Q: The target is the SCP2 sterol-binding domain-containing protein from Candidatus Lokiarchaeota archaeon.

Target sequence: MDKTGLVDPKARGFAGLIKSIMEPLNENLEFKEKFKTLDRKFLINASNLNHAAFISVNHGILKVESVPNKPESNLKKKMIGWDGYLSMDSQIFLALAMNRISIVGIGIKWLLRKVKMRGILKLLSLLSIFEFLKN

Starting minibinder sequence: VAEELLAKLKAKLESIKAQNGPKVSRRQLVIIGFQYTDIFIEQVEEKLKGSGLSKKERKEYVAEVADEFFDEVVNIVREVYNSQNQ

Backbone model:
């Protein structure tokens, strides 16, 4: 339950695109079985835009909502309750979605401070979900 | 700028659907929509360079108008995808 009123189920802007690609996984039986024990929340912020995508995976059920990313304090873990956090320019998200950047390439951009990450071990679950979408 | 790009996006998505047959994936259509959002952002930023706005003001304006553009892109992708089922 959203205690702050910051989480918007309508999934504005960038989060709406993320919702469009990810929520169909709820109809995929292989997805539901593979992630049936997962209970994780992720915040994916498009740093050049005004909204972050808040992704909840709760025992094979995936939900995408949006959080306004101004002020930046809205994105703090204690405000939203995410387990893993990823923040980068929307162009980097697109490059990743088009397979033009690998996981190694993301790590390089993290070292160059173009990608911000928190809860990196928790983000491995998110990478598994993204890899599931590629095929 | 926005209306022209949305019309081009819809035409592009319909073309992809026609080329690939009745079972084009939503993921494919969404990625194309995402490409058009990137184009939109670049074109708006370019138009604002001569405006007298600071870099901060331009980025704030672009981010705000992008919300509306993204919402429209999602609507178009949904429309094109759903039309193959009817």
């Amino acid at each position: 339950m959203d205690k702050t009123g910051l989480v918007d189920p309508k999934a504005r802007g960038f989060a709406g695109l993320i919702k469009s690609i990810m929520e169909p996984l709820n109809e995929n039986l292989e997805f539901k079985e593979k992630f049936k024990t997962l209970d994780r929340k992720f915040l994916i912020n498009a740093s050049n835009l005004n909204h972050a995508a808040f992704i909840s995976v709760n025992h094979g059920i995936l939900k995408v909502e949006s959080v306004p990313n101004k002020p930046e304090s809205n994105l703090k873990k204690k405000m939203i309750g995410w387990d893993g956090y990823l923040s980068m320019d929307s162009q980097i998200f697109l490059a990743l979605a088009m397979n033009r950047i690998s996981i190694v390439g993301i790590g390089i951009k993290w070292l160059l401070r173009k990608v911000k990450m928190r809860g990196i071990l928790k983000l491995l679950s998110l990478l598994s979900i993204f890899e599931f979408l590629k095929n | 700028v926005a209306e022209e790009l949305l019309a081009k996006l819809k035409a592009k998505l319909e073309s992809i659907k026609a080329q690939n047959g009745p079972k084009v994936s939503r993921r494919q259509l969404v990625i194309i929509g995402f490409q058009y959002t990137d184009i939109f952002i670049e074109q708006v930023e370019e138009k604002l360079k001569g405006s007298g706005l600071s870099k901060k003001e331009r980025k704030e304006y672009v981010a705000e108008v992008a919300d509306e553009f993204f919402d429209e892109v999602v609507n178009i992708v949904r429309e094109v995808y759903n039309s193959q089922n009817q």

A: Every structure and outcome here is a computed prediction, with no experiment to confirm it.

Q: What happens with Arg26Ile in the binder's second helix and Asp67Ser in its third?

A: The pair is predicted to be severely damaging, so the parent sequence, the best design so far, stays. Originally, Arg26 rests against target Pro24 and Asp67 hydrogen-bonds to target His51. The variant cannot be placed reliably, and neither mutation can be blamed alone.

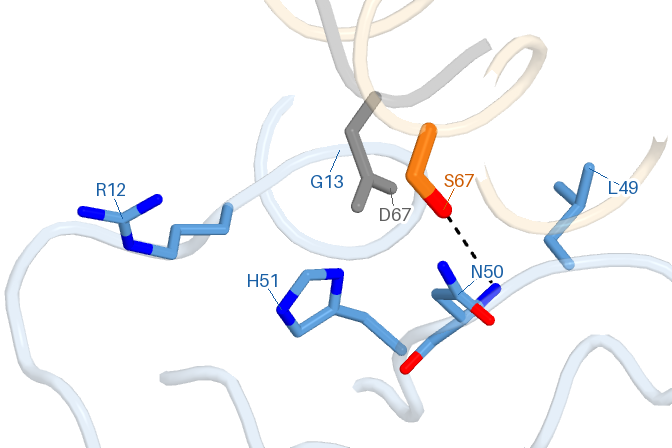
Asp67Ser, with the old side chain gray, the new one orange, and target Arg12, Gly13, Leu49, Asn50 and His51 blue. Dashes in these pictures mark polar contacts in a single prediction; the text counts only contacts that most of the models share.

Q: What about Asp67Glu with Asp71Glu, both in the third helix?

A: This too is predicted to be severely damaging. Both side chains keep their charge but lengthen, which may disturb closely spaced polar contacts. There is no trustworthy bound structure to check that against.

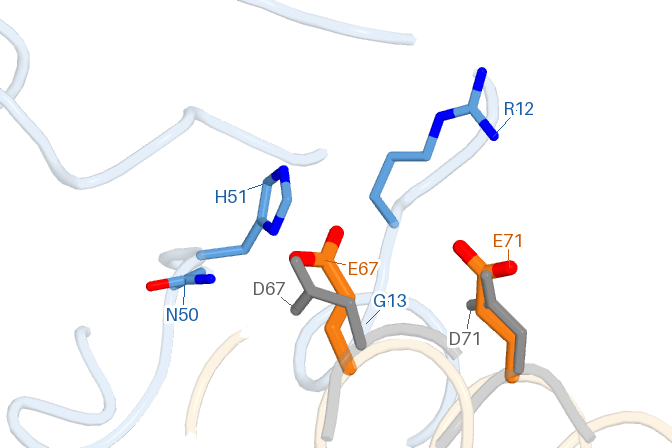
Asp67Glu and Asp71Glu near target Arg12, Gly13, Asn50 and His51.

Q: And Asp71Glu alone?

A: It is predicted to be damaging, though less so. Glu71 keeps the hydrogen bond to target Gly13's backbone but loses the salt bridge to target Arg12. Aspartate's shorter reach seems to suit both partners at once.

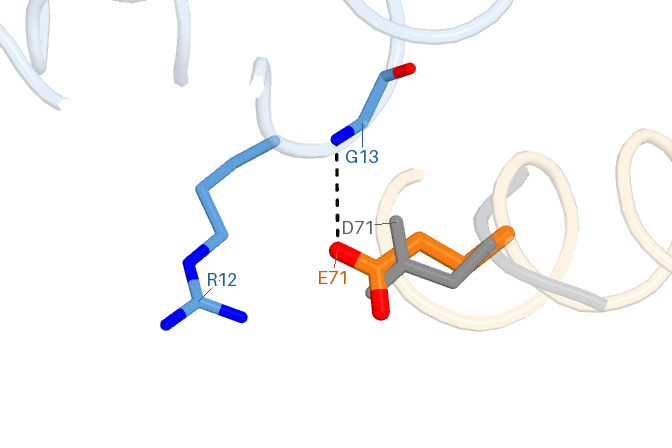
Asp71Glu beside target Arg12 and Gly13.

Q: How do Phe34Tyr in the second helix and Ala63Ser in the third fare?

A: Together they are predicted to be damaging. Tyr34 gains a hydrogen bond to target Serine 90's backbone but loses target Phe14, while Ser63 stays against target Leu49 and adds hydrogen bonds to Asn50. The new bonds may not repay the lost packing, though the mutations' effects cannot be separated.

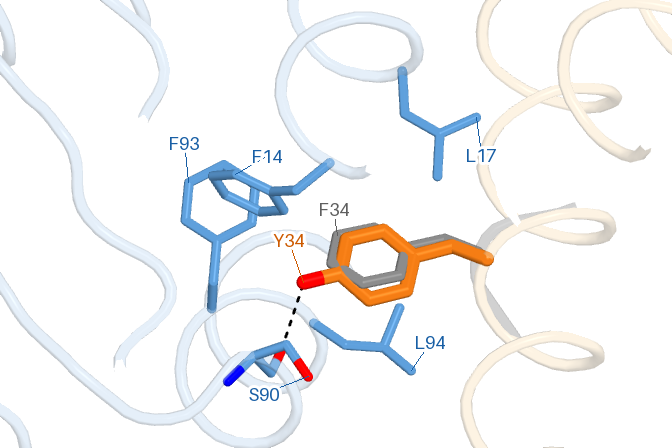
Phe34Tyr among target Phe14, Leu17, Ser90, Phe93 and Leu94.

Q: What does Ala66Leu do in the third helix?

A: The prediction is that it is damaging. Leucine presses against target Leu49, which alanine only grazes, but binder Phe34 loses target Phe14 and Ser90, and binder Val30 loses target Ser20. The added bulk may shift the neighbouring helix.

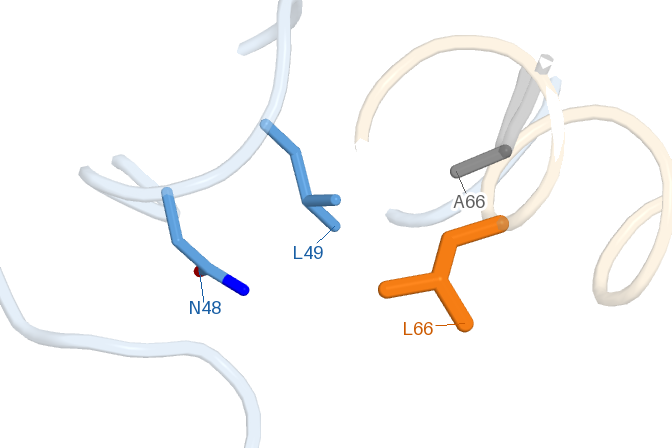
Ala66Leu beside target Asn48 and Leu49.

Q: And Phe34Asn?

A: It is predicted to be severely damaging, leaving no dependable bound arrangement. Phe34 sits in a largely hydrophobic patch of target Phe14, Leu17, Ser90, Phe93 and Leu94, which a small polar amide probably cannot fill.

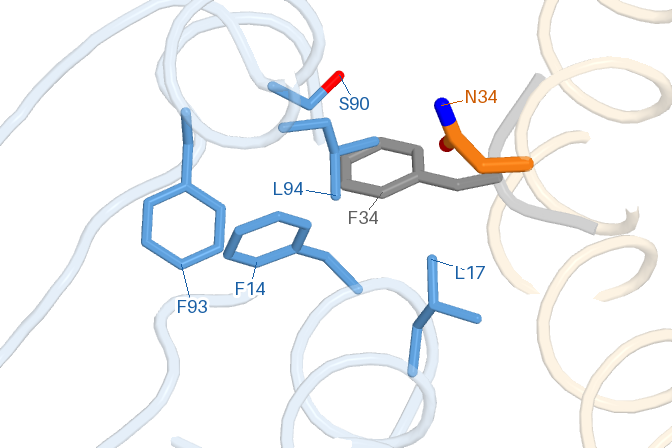
Phe34Asn among target Phe14, Leu17, Ser90, Phe93 and Leu94.

Q: What about Phe34Trp?

A: This variant is predicted to be advantageous and becomes the parent sequence. Trp34 keeps target Phe14, Leu17, Phe93 and Leu94, gives up Ser90, and reaches Ile18 and Ala97. Its broader ring system appears to cover the nonpolar patch more fully.

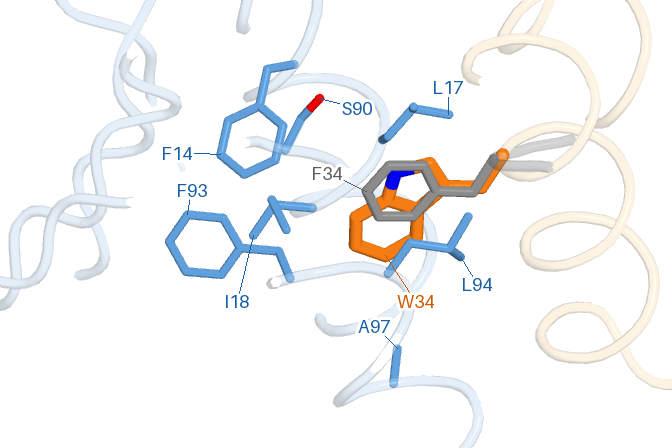
Phe34Trp among target Phe14, Leu17, Ile18, Phe93, Leu94 and Ala97.

Q: What comes of Arg27Phe with Val30His, in the second helix?

A: The pair is predicted to be advantageous, and both are carried forward. Phe27 stays on target Ile21 and trades arginine's hydrogen bond to the Ala97 backbone for packing against Leu133 and Lys134. Where valine meets only target Ser20, His30 also hydrogen-bonds to it and touches Leu17 and Ile21. Wider coverage by either ring, or both, could explain the gain.

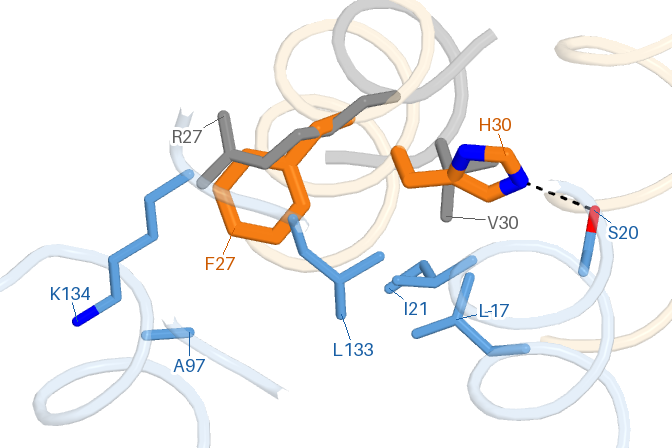
Arg27Phe and Val30His with target Leu17, Ser20, Ile21, Ala97, Leu133 and Lys134.

Q: And Lys23Arg, in a binder loop?

A: It is predicted to be tolerated, changing little, and is not kept. Both residues are positively charged, and neither makes lasting contact with the target.

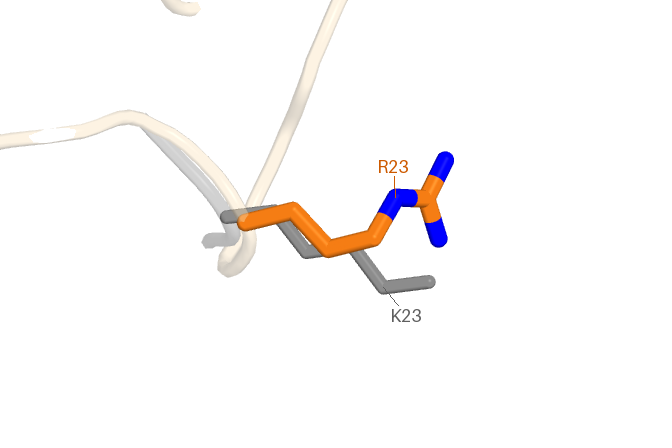
Lys23Arg, with no target residue close enough to show.

Q: How about His30Asn with its neighbour Ile31Leu?

A: These are predicted to be tolerated, and the parent sequence stands. Asn30 loses target Leu17 but hydrogen-bonds to both the side chain and backbone of Ser20. Leu31 keeps target Met98 and loses Leu94. Gains and losses may roughly cancel.

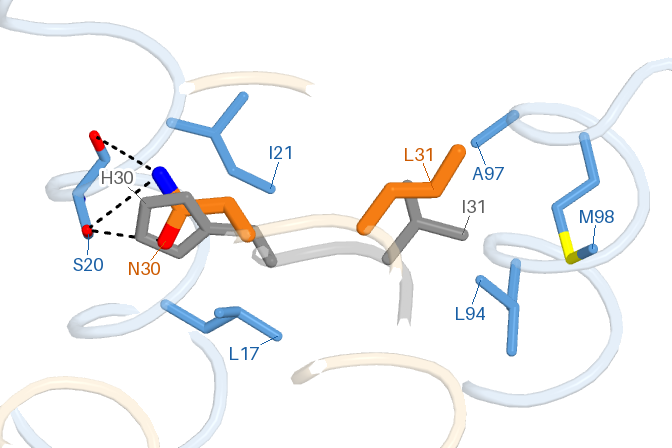
His30Asn and Ile31Leu with target Leu17, Ser20, Ile21, Leu94 and Met98.

Q: What does Ile41Thr do, further along the second helix?

A: It is predicted to be advantageous and joins the parent sequence. Isoleucine only brushes target Asn48 and Leu49, and the smaller, more polar threonine makes no persistent contact. The contacts do not explain the gain.

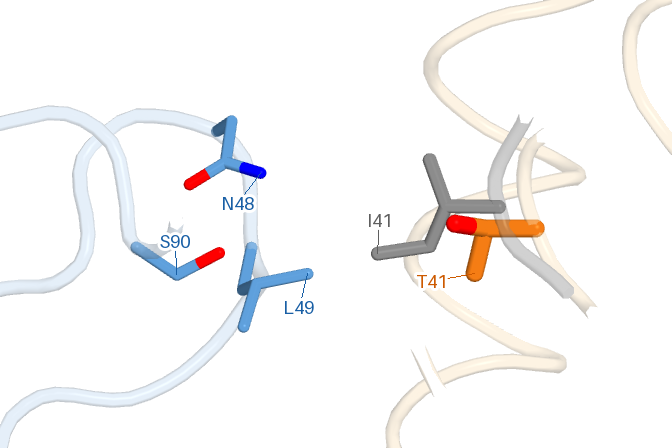
Ile41Thr near target Asn48, Leu49 and Ser90.

Q: And Glu64Asp, in the third helix?

A: The mutation is predicted to be tolerated and is not adopted. Glutamate scarcely meets target Asn50, whereas Asp64 hydrogen-bonds to it, as binder Asp67 now does. Asp67 also loses a bond to target Phe14's backbone, perhaps evening things out.

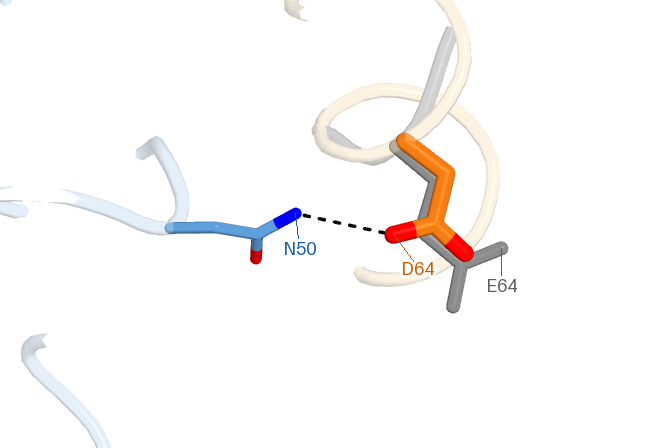
Glu64Asp beside target Asn50.

Q: What about His30Ile with Trp34Met?

A: This combination is predicted to be severely damaging. Ile30 cannot supply the hydrogen bond to target Ser20, and Met34 loses target Phe14 and Ile18. Binder Arg26 also loses its bonds to that serine. Hydrophobic character alone seems insufficient, though either mutation could be responsible.

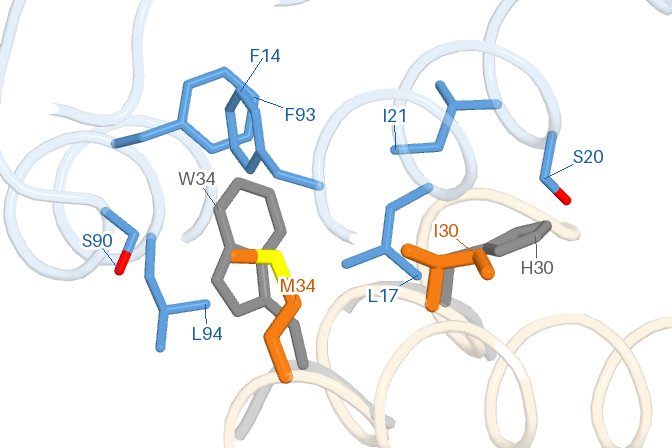
His30Ile and Trp34Met with target Phe14, Leu17, Ser20, Ile21, Phe93 and Leu94.

Q: And Val1Gly, at the binder's N-terminus, together with Glu64Asp?

A: The variant is predicted to be advantageous, so both enter the parent sequence. Binder Asp64 and Asp67 again hydrogen-bond to target Asn50, while neither valine nor glycine holds any contact with the target. Since Glu64Asp alone is neutral, Val1Gly seems to matter, by itself or in combination, but the contacts do not show how.

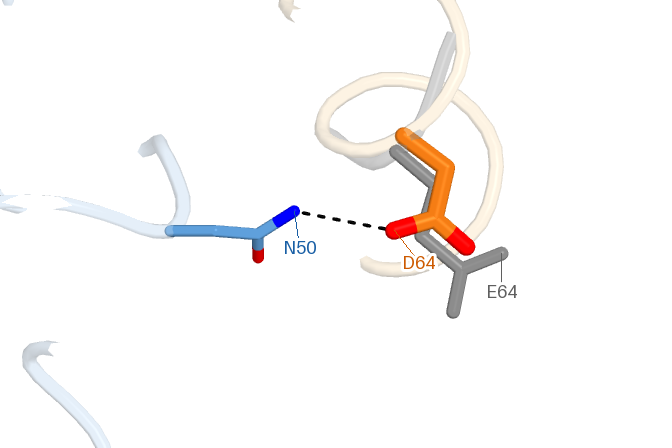
Glu64Asp next to target Asn50.

Q: How does Arg26Glu with Asp67Leu fare?

A: It is predicted to be severely damaging, with no convincing placement on the target. Glu26 reverses the charge beside target Pro24, and leucine's side chain cannot replace Asp67's hydrogen bonds to target Asn50 and His51. Either change might account for it.

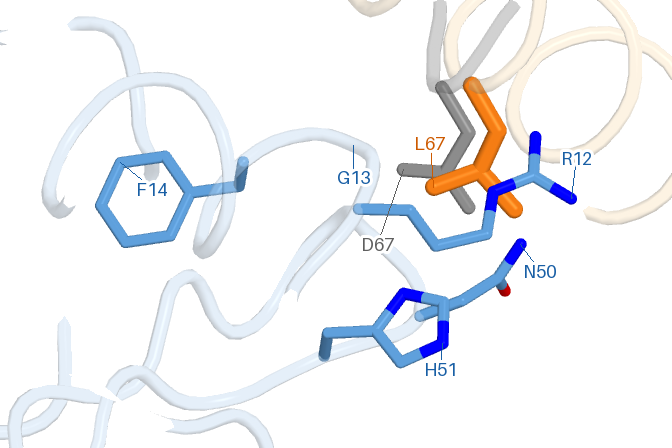
Asp67Leu, laid onto the parent sequence's pose, near target Arg12, Gly13, Phe14, Asn50 and His51.

Q: What about His30Asn with Phe70Met, the latter in the third helix?

A: They are predicted to be tolerated, leaving the parent sequence unchanged. Both positions lose target Leu17, but Asn30 still hydrogen-bonds to target Ser20, and Met70 keeps target Gly13, Phe14 and Leu49. Flexible, nonpolar methionine apparently covers much of the ring's footprint.

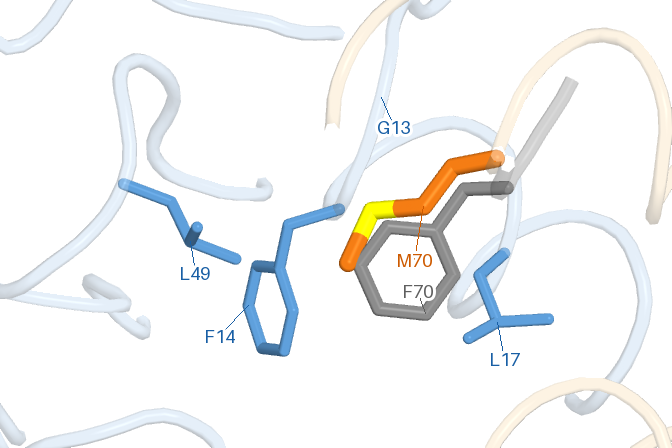
Phe70Met among target Gly13, Phe14, Leu17 and Leu49.

Q: And Asp67Glu alone?

A: It is predicted to be tolerated and is not kept. Glu67 retains the bond to target His51 and reaches the backbones of Phe14, Asn50 and His51, without net benefit. In this parent sequence, either acid seems to fit.

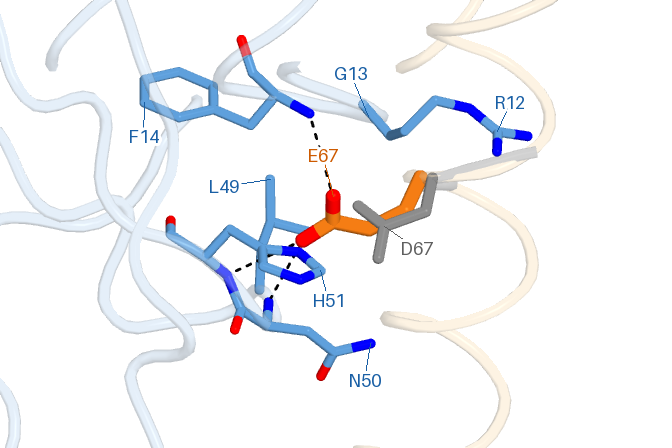
Asp67Glu with target Gly13, Phe14, Leu49, Asn50 and His51.

Q: Which design comes out best?

A: The one carrying Val1Gly, Arg27Phe, Val30His, Phe34Trp, Ile41Thr and Glu64Asp. It is predicted to be far better than the start, with a confidently modelled interface.

Final sequence: GAEELLAKLKAKLESIKAQNGPKVSRFQLHIIGWQYTDIFTEQVEEKLKGSGLSKKERKEYVADVADEFFDEVVNIVREVYNSQNQ

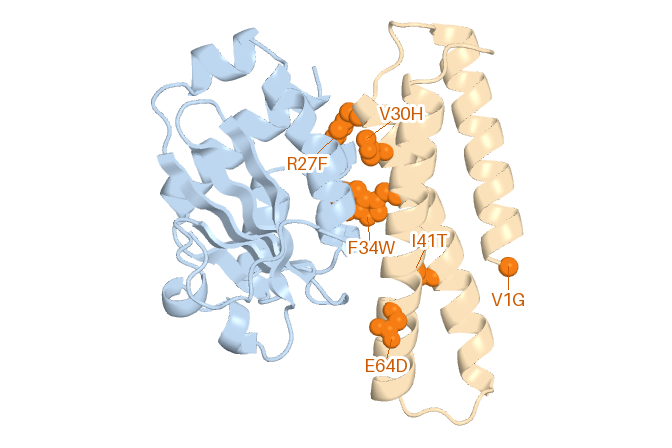
The final complex, with the target pale blue, the binder pale orange and the mutated side chains as orange spheres.

Q: What does this target want from a binder?

A: The predictions favor broad nonpolar packing with well-placed polar contacts. On the binder's second helix, that means tryptophan at 34 against target Phe14, Leu17, Phe93 and Leu94, with an aliphatic residue at 31 on target Met98. Phenylalanine at 27 is favored together with a residue at 30 that hydrogen-bonds to target Ser20, either histidine or asparagine.

On the third helix, they favor phenylalanine or methionine at 70, an acid at 67 facing target Asn50 and His51, and aspartate at 71 for target Arg12. Binder Thr41, and Gly1 with Asp64, help for unclear reasons.

They argue against a small polar residue at 34, leucine's bulk at 66, a longer acid at 71, and replacing binder Arg26 and Asp67 together. The pairs Phe34Tyr with Ala63Ser and His30Ile with Trp34Met are also disfavored.